The target is a bacterial SUF system protein involved in iron-sulfur cluster assembly. Its site centres on a helical stretch from P93 to A108, flanked by a loop carrying H57, P59 and E60, and by a loop and strand running from I109 to R116.

Target sequence: MSLEKRPAGEESADRPSAADSPAPAERQGGTPPDAPAGGGSADDLKTRIVEALKSIHDPEIPVNIYDMGLVYGIDIDDGHVTVRMTLTSPACPVAQSLPLEVEMKIGAIEGVRSARVDVVWDPPWTPDRMSEEARLELGFF

The starting binder has 82 residues and meets this site with its second and third helices.

Starting binder: SIYEEIERLFRTLDRYIEELQRRERAGGVSREFRVFLRRMVTMYDVAREMVRRGLDRDNARFVRRVKREMIRLIEELLAMNQ

Co-folded model of the target and the binder:
Amino acid sequence: MSLEKRPAGEESADRPSAADSPAPAERQGGTPPDAPAGGGSADDLKTRIVEALKSIHDPEIPVNIYDMGLVYGIDIDDGHVTVRMTLTSPACPVAQSLPLEVEMKIGAIEGVRSARVDVVWDPPWTPDRMSEEARLELGFF
Amino acid sequence: SIYEEIERLFRTLDRYIEELQRRERAGGVSREFRVFLRRMVTMYDVAREMVRRGLDRDNARFVRRVKREMIRLIEELLAMNQ
């Protein structure tokens, strides 16, 4: 029996990056491809990961975790996916079930070889991280 | 083998999820308990589907790890309410 190495709890990489934040910036695709993307594009896998994240809800706020702004980053390396995210409440078994559901749902996506969530607490989540659509849905004007 | 261990973990989860469901049916559980239970069932079903489709080495290690963590969280939850 071997245990998978756990992500270190509050462990963070040294890269200060907002990559994969749901920033409003549209990707500028300079050249439309004239042929179908050959062997599964990274964009297709990332799209499926985002859709999986949108299917998962915070237990306290009825908004999916992606539109809520809980996901700070998504890294994909040869099918090995790491999601950096935070939680809105202390780490108890109910709260810790959320990152585990994320790992399971992403790990089940075809093309994903492994999935891991790094839970981080800095910066703390605030309602300003929600998408404008989510804020309007919840009545934050 | 890792596959035999995974099936053993499924059997442990069967027992734990059934206990959680029994408590839910008896009533008096919090909203947070019901959210937790729904997640455990969802993750269990997803893991079963992965096994049904066939596991390679990476998927097998992943499924084993997640199931062990599910068991740990269930045990912690049950201990908090004892």

All structures and binding changes here are computed predictions, not measurements. Every change is made to the binder, and each design is compared with the best design so far.

## Positions 39 and 65

Are R39->K and R65->A together predicted to leave binding intact? No, they impair it severely.

The binder's R39, in helix 2, forms a salt bridge with target E101 and hydrogen bonds to S97 and the H57 backbone. Its R65, in helix 3, pairs with target E103 and bonds to the A115 backbone. Lysine offers fewer hydrogen-bond donors and alanine's side chain none, but no reliable complex emerges, and either change could be responsible.

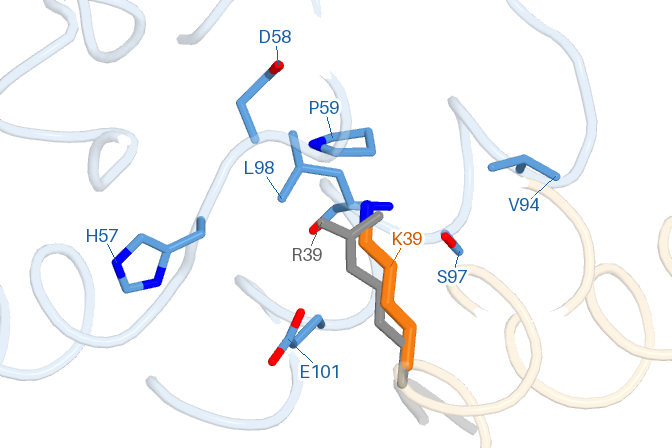
R39->K overlaid on the earlier pose near target H57, S97 and E101, with the old side chain gray, the new one orange and the target blue. Dashes in these pictures mark polar contacts in a single prediction; the description keeps to bonds found in a majority of the models.

## Position 64

Can R64->T be regarded as beneficial for predicted binding? No, it is strongly detrimental.

The binder's R64, in helix 3, has no lasting contact with the target, yet this design finds no dependable placement. The contacts do not explain this, though threonine generally suits helices less well than arginine.

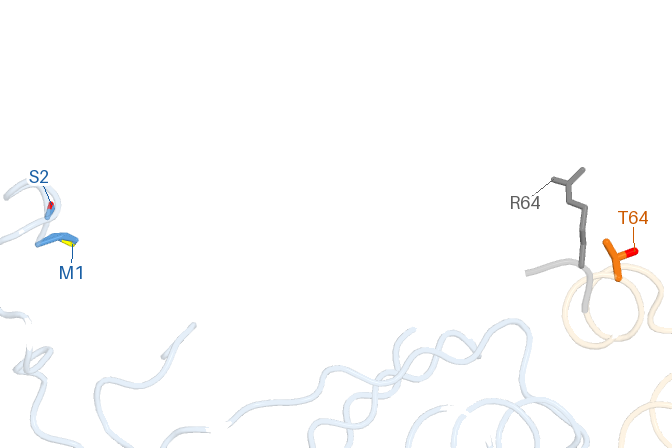
R64->T with target M1 and S2.

## Position 73

In which direction does L73->M shift predicted affinity? Sharply downward.

In helix 3, the binder's L73 rests against target P93, Q96 and S97. With methionine, the binding mode becomes uncertain. A compact, branched side chain may fit this surface better than a long, flexible one.

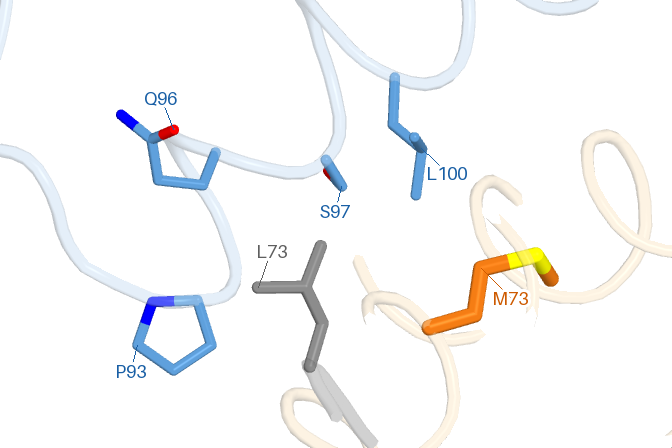
L73->M overlaid on the earlier pose near target P93, Q96, S97 and L100.

## Position 43

Is the binder predicted to be worse after M43->F than the best design so far? Yes, much worse.

The binder's M43, in helix 2, lies against target L100, E101 and M104 at the centre of the site. The phenylalanine design yields no convincing complex, perhaps because a rigid ring cannot settle between the closely packed helices.

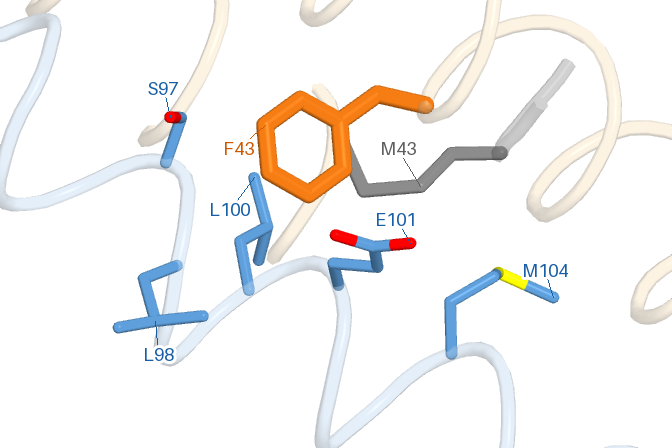
M43->F overlaid on the earlier pose near target L100, E101 and M104.

## Position 31

Does R31->K reduce predicted binding? Yes, greatly.

The binder's R31, early in helix 2, only grazes target P59. Lysine keeps the charge, yet the binder no longer docks reliably. So faint a contact does not account for the loss.

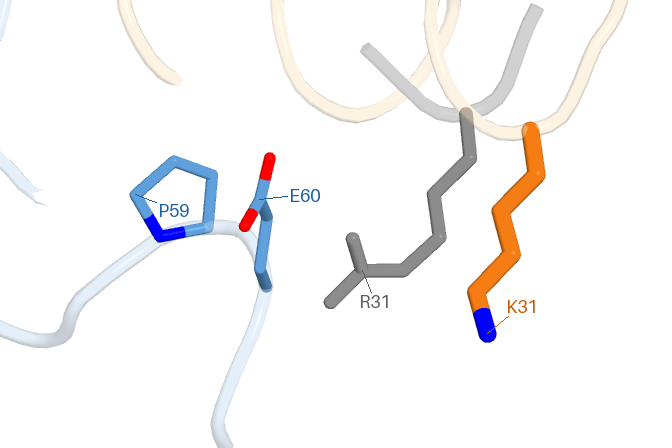
R31->K overlaid on the earlier pose near target P59 and E60.

## Positions 62 and 66

What do F62->Q and V66->A together mean for predicted binding? Greatly reduced binding.

In helix 3, the binder's F62 covers target E103, M104, G107 and A115, while its V66 meets L100 and M104. Both changes remove nonpolar surface, and no clear binding mode remains. Their separate effects are unknown.

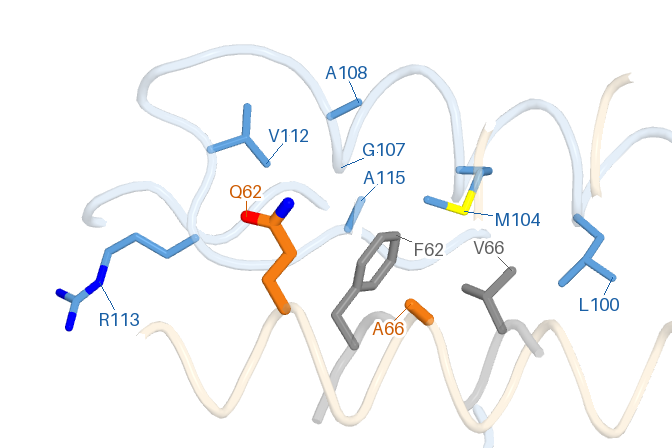
F62->Q and V66->A overlaid on the earlier pose near target L100, M104, G107 and A115.

## Position 65

Is R65->Y expected to leave binding intact? No, it impairs it badly.

Tyrosine cannot reproduce the salt bridge from the binder's R65 to target E103, and may also miss the A115 backbone. The complex becomes uncertain, as with the earlier design containing R65->A, suggesting that a positive charge matters here.

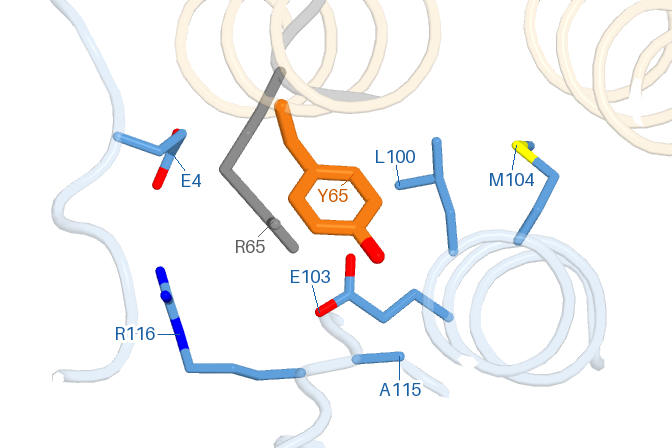
R65->Y overlaid on the earlier pose near target E103, A115 and R116.

## Leucine at 43

Does M43->L count as beneficial for modelled binding? No, it is highly detrimental.

The binder's L43 still touches target L100 and M104 but, unlike methionine, misses E101. Elsewhere, binder M50 loses target A108, F62 loses G107 and V66 loses L100. Shape at this central position seems to affect how both binder helices sit.

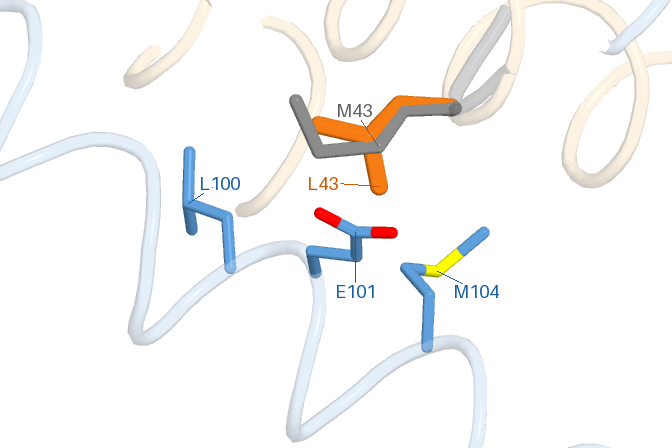
M43->L near target L100, E101 and M104, with the old binder overlaid on the new pose.

## Positions 43 and 61

Which way do M43->Y and R61->D together move predicted affinity? Steeply downward.

Tyrosine puts another ring where the binder's M43 meets target L100, E101 and M104. Aspartate reverses the charge at a helix 3 position with no persistent target contact. No trustworthy complex forms. Crowding would fit the phenylalanine result, but R61->D may contribute too.

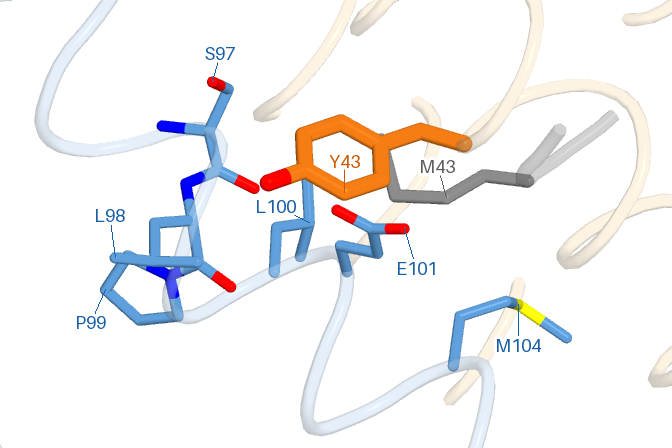
M43->Y overlaid on the earlier pose near target L100, E101 and M104.

## Positions 36 and 46

Is the binder expected to be worse after F36->M and V46->M? Yes, far worse.

Along helix 2, the binder's F36 lies over target P93, V94 and S97, and its V46 touches M104. The double change leaves the docking unresolved. Losing the broad ring could matter, as could lengthening the small valine.

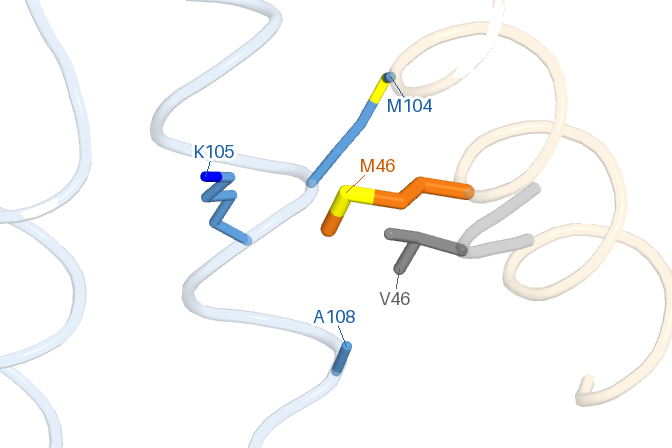
V46->M with target M104, K105 and A108.

## Position 33

Does F33->Y lower predicted binding? Yes, substantially.

The binder's F33, in helix 2, makes no sustained target contact, yet adding a hydroxyl leaves no credible complex. Interface contacts offer no explanation, although the binder's own packing might be disturbed.

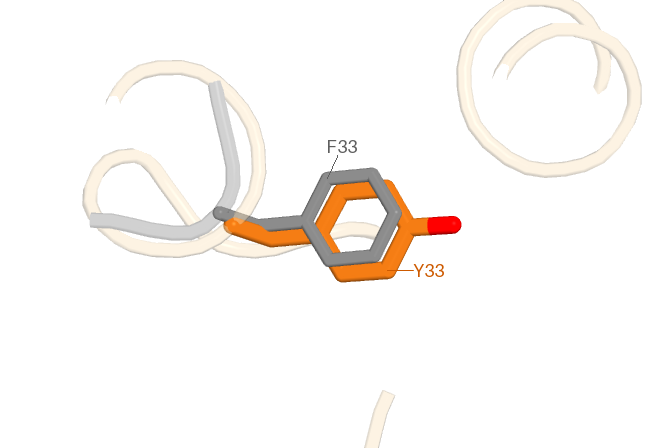
F33->Y overlaid on the earlier pose, with no target residue near enough to draw.

## Position 32

What is the predicted consequence of E32->M? Much weaker binding.

In helix 2, the binder's M32 touches target V94 just as glutamate does. The losses lie in helix 3, where binder F62 leaves target G107, M70 leaves L100 and L73 leaves P93. The local contact does not explain these distant effects.

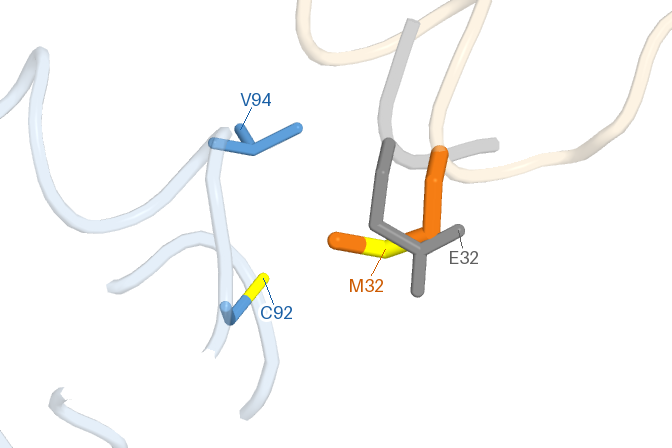
E32->M with target C92 and V94.

## Position 59

Is N59->K predicted to leave binding intact? Yes, and it improves it.

The binder's N59, near the start of helix 3, only brushes target V112 and R113. Lysine makes hydrogen bonds to the backbone of target G107 and V112. Exposed carbonyls at a helix's end are good partners for a positive amine, which probably explains the gain. This becomes the best design so far, and K59 is carried forward.

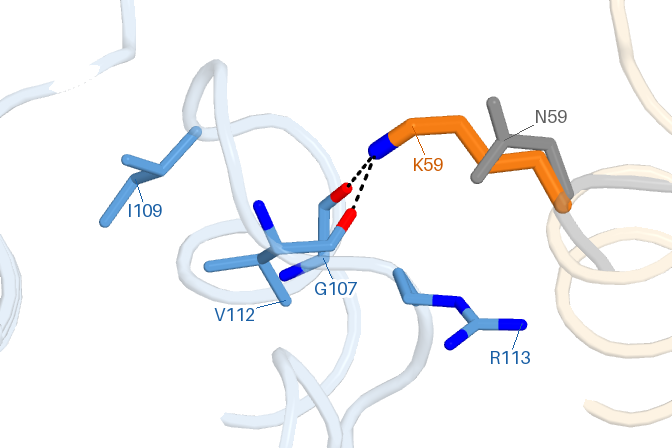
N59->K near target G107, I109, V112 and R113, with the old binder overlaid on the new pose.

## Position 62

Can F62->Y be considered beneficial for predicted binding? No, it is very detrimental.

The binder's Y62 keeps contact with target E103, M104 and G107 and adds hydrogen bonds to the E103 and M104 backbone. Binder L77 also gains target P93. However, the ring leaves target A115, and binder D58 loses its salt bridge to target R113. Accommodating the hydroxyl may cost more than the new bonds return.

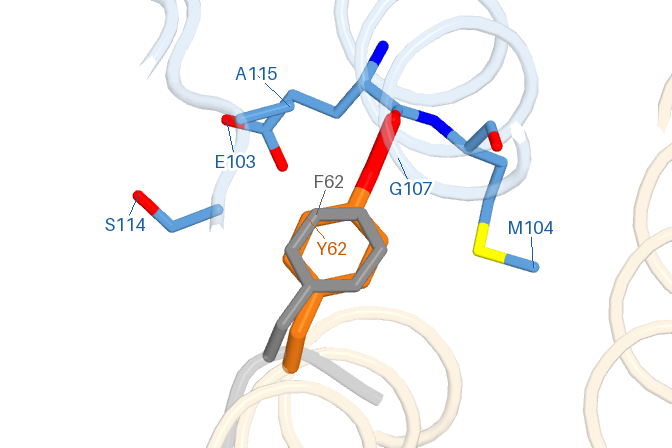
F62->Y with target E103, M104, G107 and A115.

## Positions 43 and 62

In which direction do M43->I and F62->N together shift predicted affinity? Upward.

The binder's I43 keeps methionine's contacts with target L100, E101 and M104, including the one leucine misses. Its N62 only skims target E103, G107, S114 and A115, so a ring there is evidently not essential. Binder M40 gains target S97, R65 gains R116, and L73 gains L100 as M70 loses it.

The helices may seat better, but neither change can be credited alone. Both join K59 in the new best design so far.

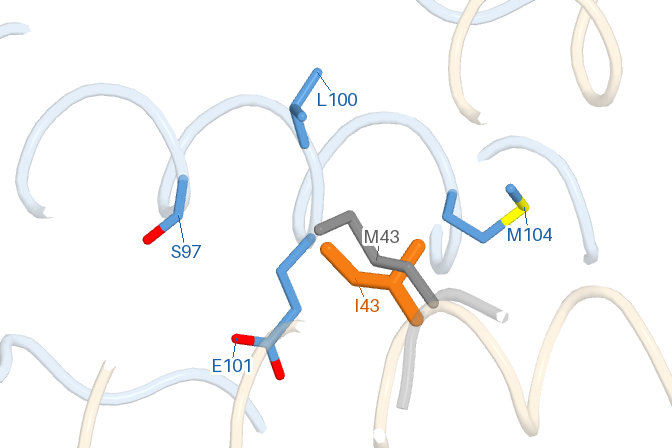
M43->I with target S97, L100, E101 and M104.

## Leucine at 59

Is the binder predicted to be worse after K59->L? Yes, much worse.

The binder's K59 now bonds to the backbone of target G107, I109 and V112. Leucine's side chain cannot donate hydrogen bonds and holds no contact, and the binder shifts. Its M50 gains target M104 and its R53 reaches A108, but R31 loses its bond to target P59, F36 leaves S97 and R39 loses packing against E101. This supports lysine's role as an anchor, and K59 stays.

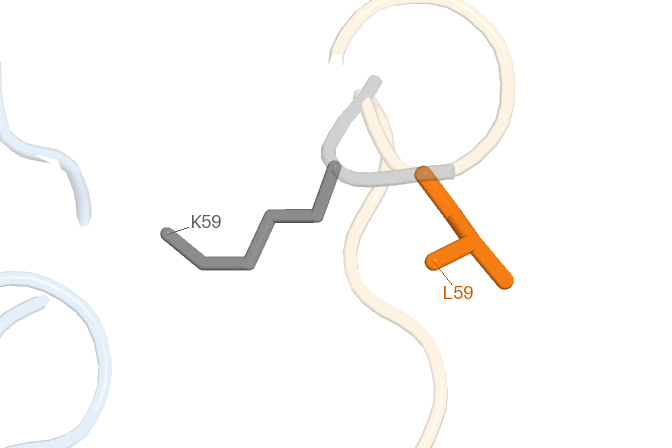
K59->L with the old binder overlaid on the new pose and no target residue near enough to draw.

## Position 77

Does L77->F reduce predicted binding? No, binding holds at about the same level.

Late in helix 3, the binder's L77 makes only glancing contact with target P93, whereas phenylalanine rests on P93 and V94. Extra nonpolar contact at this edge apparently adds little, and L77 is retained.

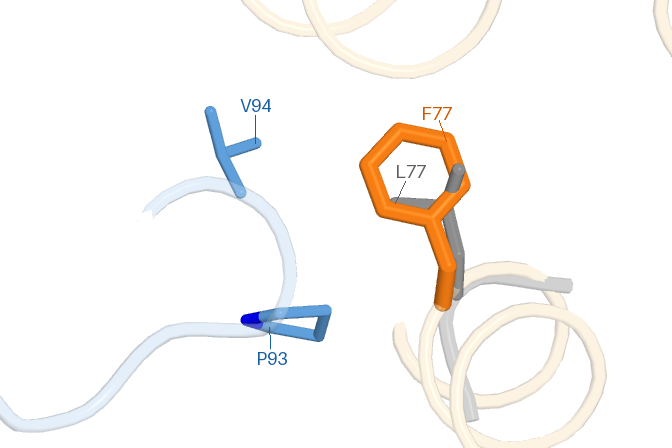
L77->F with target P93 and V94.

## Position 76

What does E76->K mean for predicted binding? Essentially unaltered binding.

The binder's E76, in helix 3, leans on target P93, while lysine lightly touches P93 and Q96. Neither forms a salt bridge with the target, which may be why reversing the charge matters little. E76 is retained.

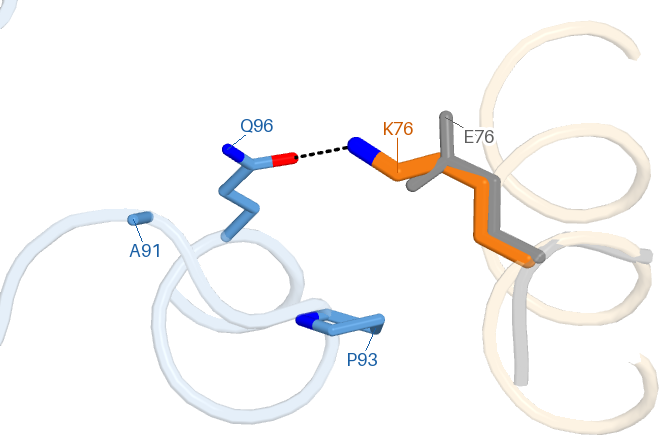
E76->K with target A91, P93 and Q96.

## What the target wants

The best design overall carries M43->I, N59->K and F62->N. It has a confidently modelled interface and is predicted to bind far better than the start.

Final binder: SIYEEIERLFRTLDRYIEELQRRERAGGVSREFRVFLRRMVTIYDVAREMVRRGLDRDKARNVRRVKREMIRLIEELLAMNQ

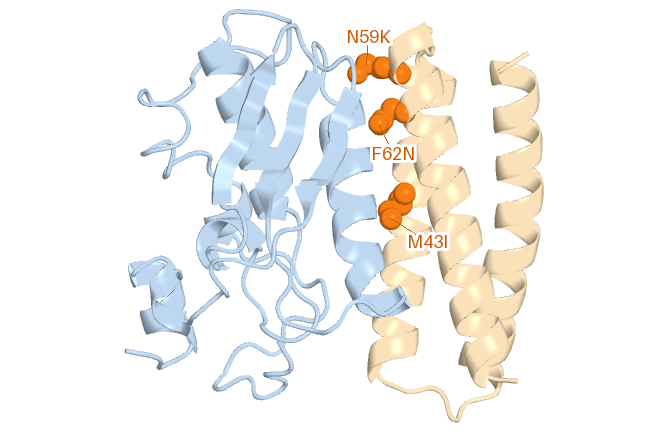
The final complex, with the target pale blue, the binder pale orange and the changed side chains as orange spheres.

The predictions favor a closely fitted nonpolar centre. Binder I43, V46, A47 and V66 gather around target M104 and the neighbouring helix surface, while binder F36 and L73 cover the P93 to S97 end. Position 43 does best with isoleucine, paired with a small, polar asparagine at 62.

Around this centre, they favor long, positive side chains. Binder K59 reaches the target backbone from G107 to V112, the clearest single gain, while binder R39 and R65 pair with target E101 and E103. Binder D58 supplies the opposite charge for target R113.

The predictions argue against rings or leucine at binder position 43, leucine at 59, tyrosine at 62 or 65, and methionine at 32 or 73. Positions 76 and 77 tolerate the changes tried. Binder R31, F33 and R64 are best left alone, since changing them brings large predicted losses despite little or no starting contact with the target.